The target is ferritin from Bacillota.

Target sequence: MLSDKLVQALNKQMNFEFFSAHYYIAIAAYCDSIELEGFANYFLRQAEEEQFHAMKFYKYIKDMDGRVIIAGMDTPKNEYENVQDVFEVALSHEKEVTKRIYQIMDIAQDERQYATISLLNWYVDEQVEEEAAMSNLLSKIKKLQDNNLALYELDKELALRTFTPPLNA

Starting binder, a 79-residue minibinder: NAEEQAFNDALMRMGVYEARAERNGADQITEEEFQELVNLFREAFPDSDPEDAERMADLLRNGDYEGFEELLDEQYEAR

Predicted structure:
Amino acid sequence: MLSDKLVQALNKQMNFEFFSAHYYIAIAAYCDSIELEGFANYFLRQAEEEQFHAMKFYKYIKDMDGRVIIAGMDTPKNEYENVQDVFEVALSHEKEVTKRIYQIMDIAQDERQYATISLLNWYVDEQVEEEAAMSNLLSKIKKLQDNNLALYELDKELALRTFTPPLNA
Amino acid sequence: NAEEQAFNDALMRMGVYEARAERNGADQITEEEFQELVNLFREAFPDSDPEDAERMADLLRNGDYEGFEELLDEQYEAR
């Protein structure tokens, strides 16, 4: 059975994951506004992943007989200096998500709530991958240094990203 | 891997079974649910003594978390 403290923390994180989806949609809209439709696609697929992350918390809270509470969300950042700024902000956001996951892990470990620890280990592994993906793209973008042909080639590559919900990841 | 998945499944199911027991006003998970946990722990630690899987599930069922963690540490030290 989930403690009140864990139910509150899990609901807060679920809503933050919904916000993360919203946040990445705003980034995608910015990318479209500067005619980088491949980058926009990349972040729309990221938004789909964040939606999946939120719904995984939703299902868990429900399965553990907790009460799911849906909250409102703030307006995300809509304006960026350039594509490098986008990825610096995105990486920072993923690091904030990681930090919040570990904060809930501390609560679950203190309570020896093993089911919640098991759930959160999945998210920890996801965040390692998420941070690495953003960090690698940021590094590539920094190396482009205004090379428009290379930026266009990266845009074409990012246009190919798809999303398939993980079954047992 | 399959062993890690079985271990995580056991922990997730223990949580669900405890919530179900609380909802139903029961003192413990059902014997059927207990045997499911035992089977998952056997899958998670196939090279360990078979009775250790039952001991792990029993320690969790009784809320002896320190005992469970100690027995779990022994499984990893034996590897």

All structures and binding effects described here were computed, and none was measured.

## Round 1: E22R

For this binder, E22R was predicted to help binding. Position 22, in the binder's first helix, rested against the target's loop residue M1 both before and after the edit, while binder M12 lost its contact with target A115. The charge reversal made no new salt bridge, so the contacts do not explain the gain. E22R was carried forward.

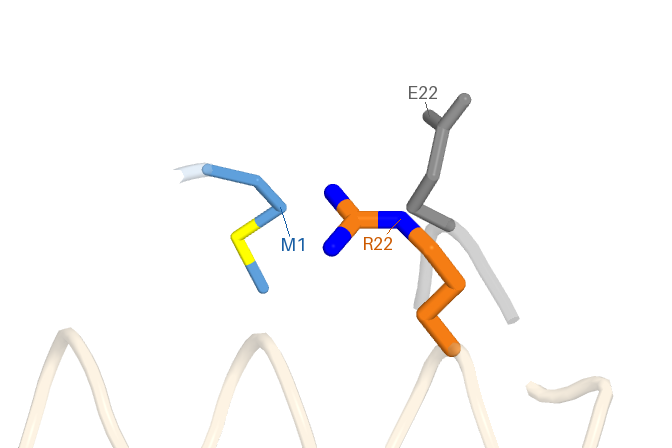
E22R beside target M1, with the old side chain in gray, the new one in orange and the target in blue. The close-ups each come from a single predicted structure, whose polar contacts are dashed; the text goes by what most predictions agree on, which may be fewer bonds.

## Round 2: N8S, V16E, F68E

N8S, V16E and F68E together gave what was probably a much worse binder, and were dropped. In helix 1, N8 had made a backbone hydrogen bond with target S118, and V16 had grazed target D63 and M64. In helix 4, F68 had packed against target Y114. The variant could not be placed reliably. A new acid near D63 or the loss of an aromatic partner for Y114 could be responsible, but the edits were not separated.

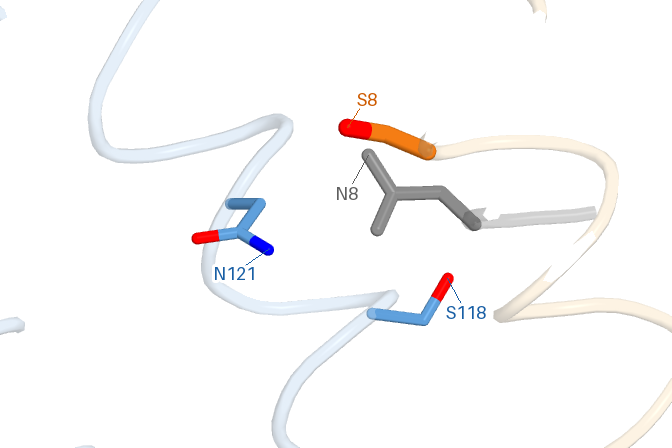
N8S near target S118 and N121, with the variant overlaid on the earlier pose.

## Round 3: E69M

E69M likely made a far poorer binder than the running best. E69, in helix 4, had packed against target R112 and Y114, forming a salt bridge with the first and a hydrogen bond with the second. Methionine cannot replace those polar interactions, which may be why no dependable pose emerged. E69 stayed.

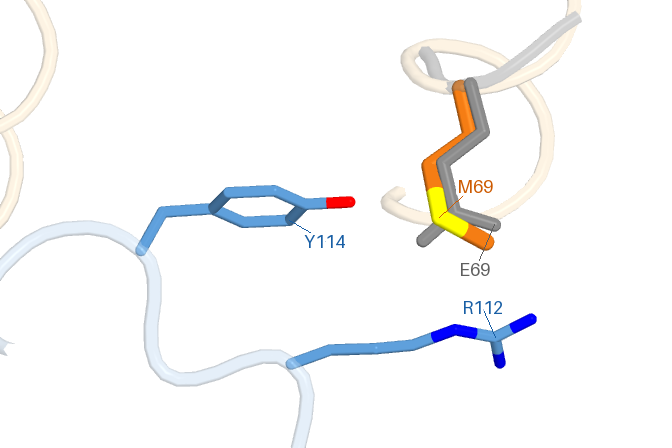
E69M near target R112 and Y114, with the variant overlaid on the earlier pose.

## Round 4: E18A

With the running best as the baseline, E18A sharply lowered predicted affinity. E18, in helix 1, had only brushed target M1, yet the alanine variant had no trustworthy pose. So light a contact does not account for the loss. The edit was discarded.

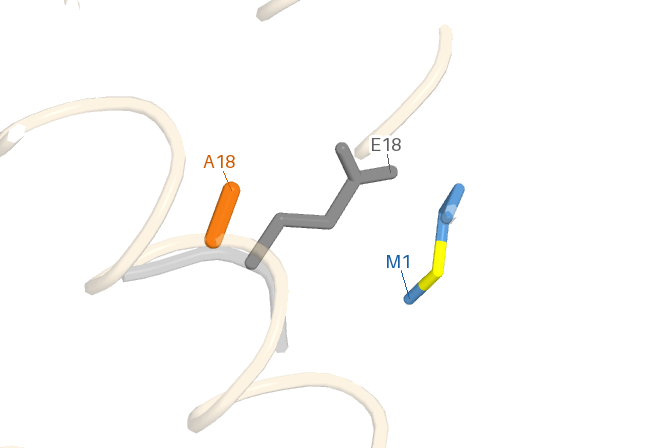
E18A with target M1.

## Round 5: L11M, E18V, A19K

Against the target, the form carrying L11M, E18V and A19K was predicted to perform far worse than the running best. All lie in helix 1, where L11 had packed against target Y114, E18 had skimmed M1, and A19 had sat against M64. The variant's placement was uncertain, and it was set aside. Lysine may have crowded M64, and losing E18 had already been costly, but no single edit can be blamed.

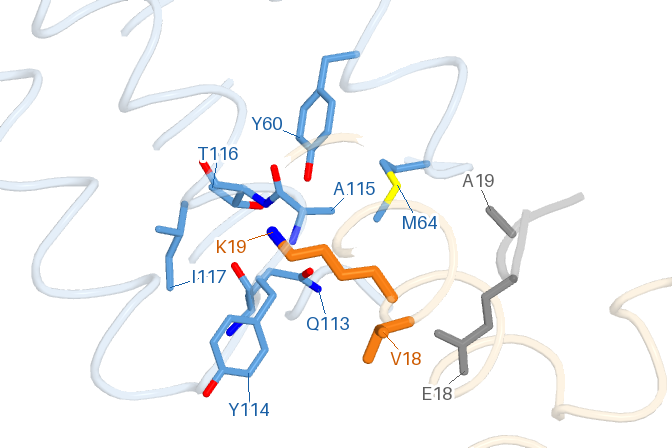
A19K and E18V overlaid on the earlier pose, with target Y60, M64 and Q113 through I117.

## Round 6: L11R

L11R was a probable impairment to binding, and a large one. Leucine had offered a nonpolar surface to the ring of target Y114, and with arginine the model found no convincing arrangement. A long, charged side chain may be hard to accommodate there. Leucine was retained.

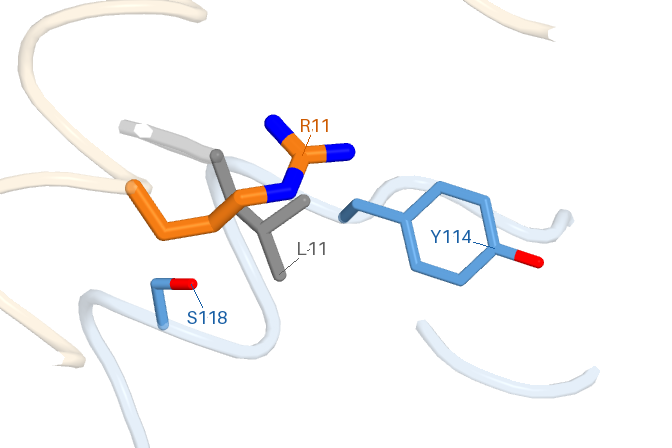
L11R with target Y114 and S118.

## Round 7: L11V, E66T, E69Q

The combination of L11V, E66T and E69Q was predicted to hinder binding severely and was not kept. Valine shortened the side chain facing target Y114. In helix 4, threonine replaced a glutamate at the fringe of target R112, and glutamine removed the charge behind E69's salt bridge to that arginine. No reliable pose remained. The result agreed with E69M in suggesting a need for this acid, though the other edits may have contributed.

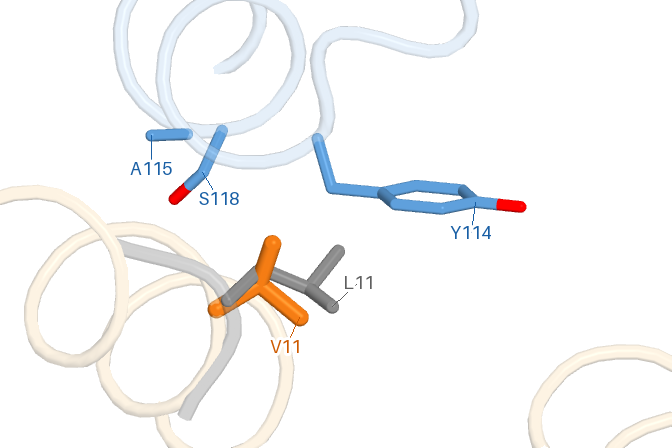
L11V with target Y114, A115 and S118.

## Round 8: L11I

L11I probably made a much worse binder. Isoleucine matches leucine in size and is similarly hydrophobic, but it branches closer to the backbone. The variant lacked a credible pose, suggesting that shape also mattered in the contact with target Y114. The running best was unchanged.

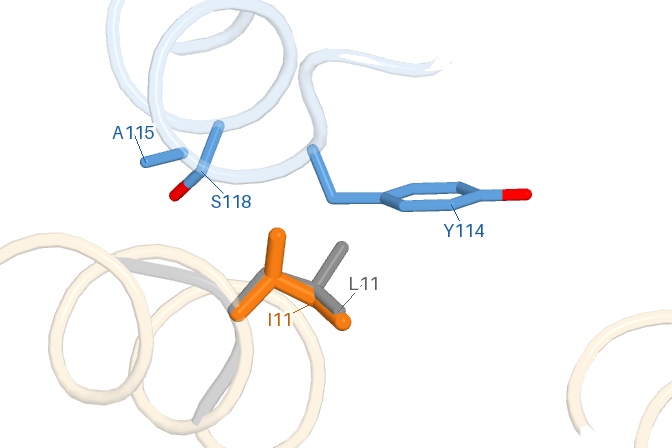
L11I near target Y114, A115 and S118, with the variant overlaid on the earlier pose.

## Round 9: L11H

With L11H, the design was likely a far poorer binder than the running best. A flat, polar ring replaced the leucine against target Y114, and the complex again could not be modelled with confidence. Taken together, the edits here suggested a need for a nonpolar side chain unbranched near the backbone. L11H was dropped.

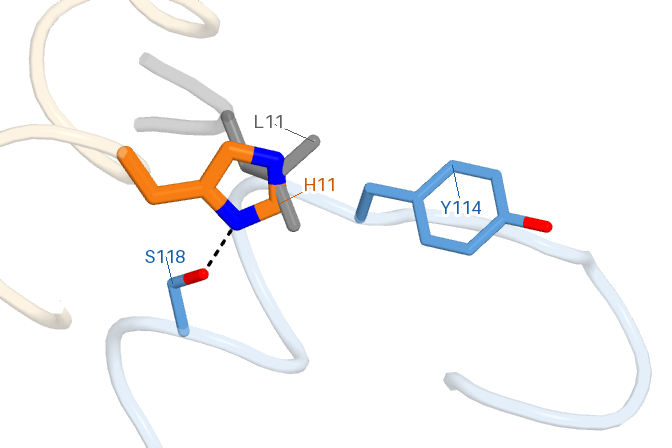
L11H with target Y114 and S118.

## Round 10: N8D

Relative to the running best, N8D raised predicted affinity. Where N8 had made a backbone hydrogen bond with target S118, D8 both hydrogen-bonded to that serine and packed against it. A carboxylate is a good acceptor for a serine hydroxyl, which may explain part of the gain.

The pose also shifted. Binder M12 regained target A115, V16 settled against target D63, and D73 formed a salt bridge with target R112. Binder L11 loosened from target Y114, and Y65 left both R112 and Y114. The benefit may therefore reflect the whole rearrangement. N8D joined E22R in the running best.

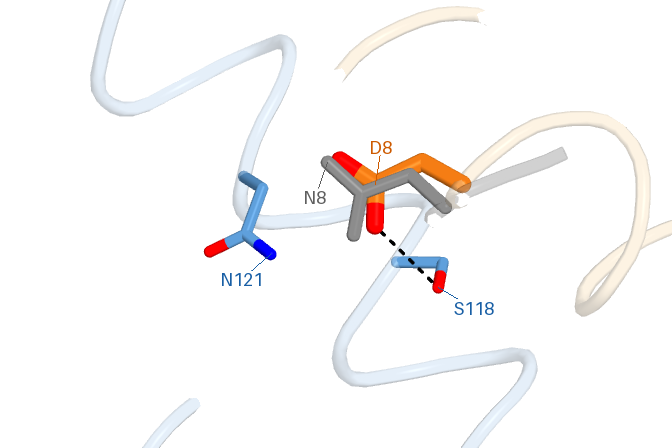
N8D with target S118 and N121.

## Round 11: E18D, R22H, D73E

The form with E18D, R22H and D73E was predicted to perform worse than the running best. D18 gained a hydrogen bond to the backbone of target M1, and H22 still packed against that residue. In helix 4, however, D73 had made a salt bridge with target R112 and had hydrogen-bonded to and packed against Y114, whereas the longer E73 held no lasting contact.

The pose moved, with binder L11 and L60 meeting Y114 and Y65 meeting R112, while D8 lost target S118 and M12 lost A115. The lost polar contacts plausibly outweighed the gains, although no edit was isolated. None was kept.

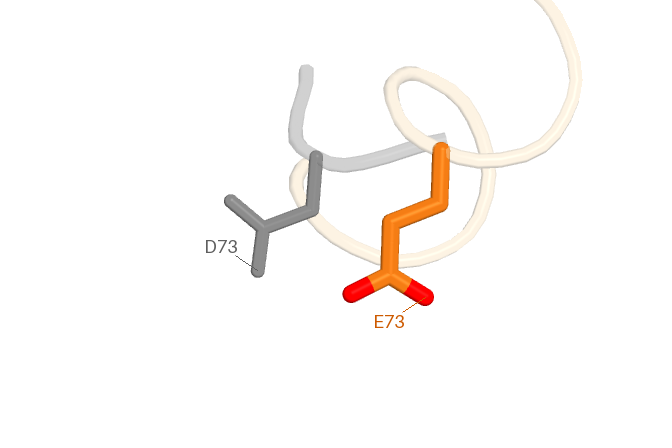
D73E with the old binder overlaid on the new pose, and no target residue close enough to be drawn.

## Round 12: G15S, A19Y, E77H

G15S, A19Y and E77H amounted to a probable large impairment of binding. In helix 1, G15 had lightly touched target M64 and A115, and A19 had packed against M64. In helix 4, E77 had formed a salt bridge with target R112. Crowding near M64 or loss of that charge pair could explain why the variant had no reliable pose. It was discarded.

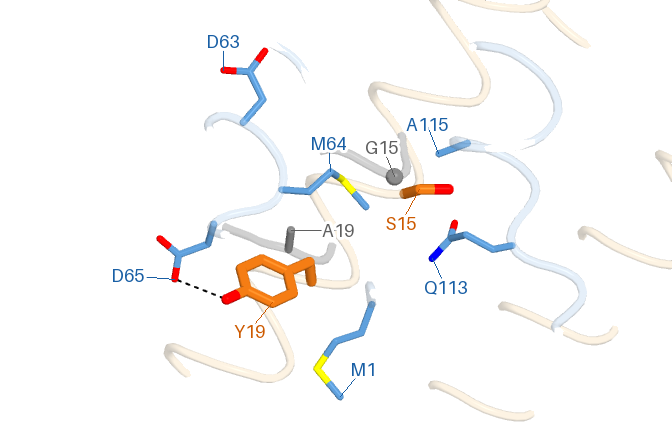
A19Y and G15S with target M1, D63, M64, D65, Q113 and A115.

## Round 13: D8N, A19F, R22K

For this binder, D8N, A19F and R22K together were predicted to hinder binding greatly. D8N reversed the favorable edit at target S118, A19F put a large ring where alanine had met M64, and R22K changed the side chain against M1. The pose was unresolved, and the edits were dropped. Every enlargement of A19 had fared badly, suggesting limited room, though always in the company of other edits.

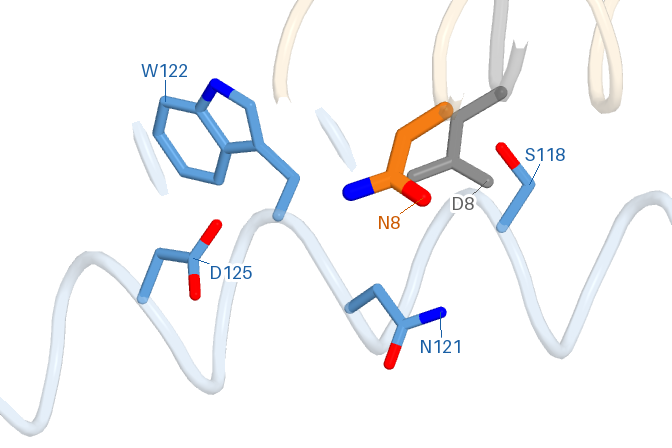
D8N with target S118, N121, W122 and D125.

## Round 14: L72A

L72A probably gave a much worse binder. L72, in helix 4, had packed against target Y114, while alanine kept no stable contact. Binder L11 picked up Y114, but M12 lost target S118. This single edit suggested that leucine's nonpolar bulk was important for holding the tyrosine, and L72 stayed.

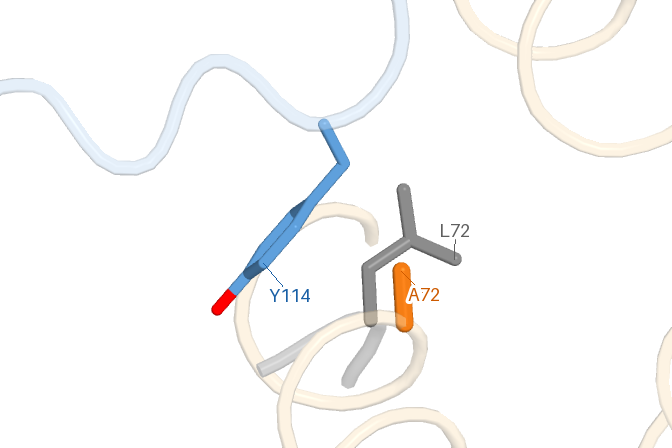
L72A with target Y114.

## Round 15: L11M, M12I, N39D

With L11M, M12I and N39D, the design was likely a far better binder than the running best. L11 had been only grazing target Y114, A115 and S118, whereas the longer, flexible M11 packed against Y114. I12 kept methionine's contacts with target S118 and L119 and exchanged A115 for Y60. Position 39, in helix 2, made no persistent target contact in either form, and binder E77 lost its salt bridge with target R112.

Better nonpolar packing is a reasonable explanation, but credit cannot be divided among the edits. L11M had also appeared in the poor variant of round 5, so its context evidently mattered. All three edits were kept.

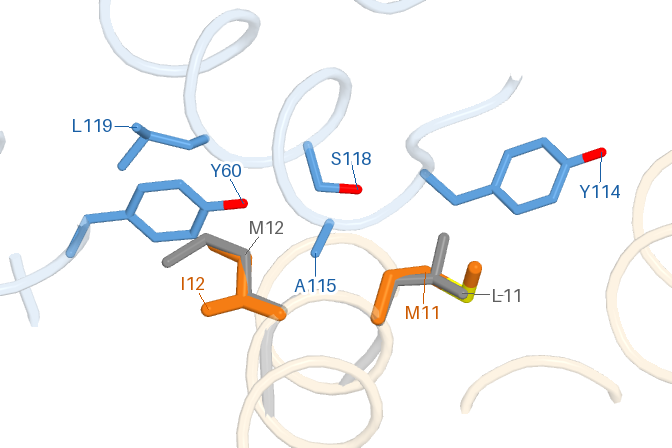
M12I and L11M with target Y60, Y114, A115, S118 and L119.

## The final design

The best design overall carried N8D, L11M, M12I, E22R and N39D. It was predicted to bind far better than the start, with a confidently modelled interface.

Final sequence: NAEEQAFDDAMIRMGVYEARARRNGADQITEEEFQELVDLFREAFPDSDPEDAERMADLLRNGDYEGFEELLDEQYEAR

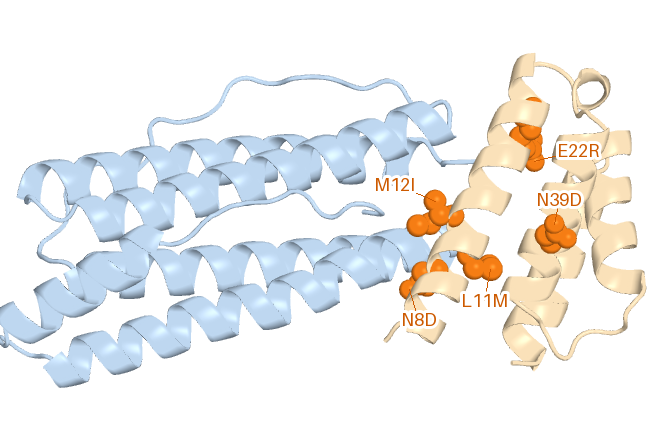
The final complex, with the target in pale blue, the binder in pale orange and side chains that differ from the start as orange spheres.

## What this target wants

The predictions favor surrounding target Y114 with binder M11, L72, Y76 and D73, the last supplying a hydrogen bond as well as packing. Along helix 1, they favor aspartate at 8 to hydrogen-bond with target S118 and N121, and a nonpolar residue such as isoleucine at 12 against Y60, S118 and L119. Farther along, V16 meets target D63, a small A19 fits against M64, R22 lies on M1, and R23 forms a salt bridge with D65.

They also favor keeping binder E18 and E69, although neither was a main contact in the final pose. They argue against arginine, histidine or isoleucine at 11 and against shrinking L72. More tentatively, since the evidence came from combined edits, they disfavor enlarging A19 or lengthening D73.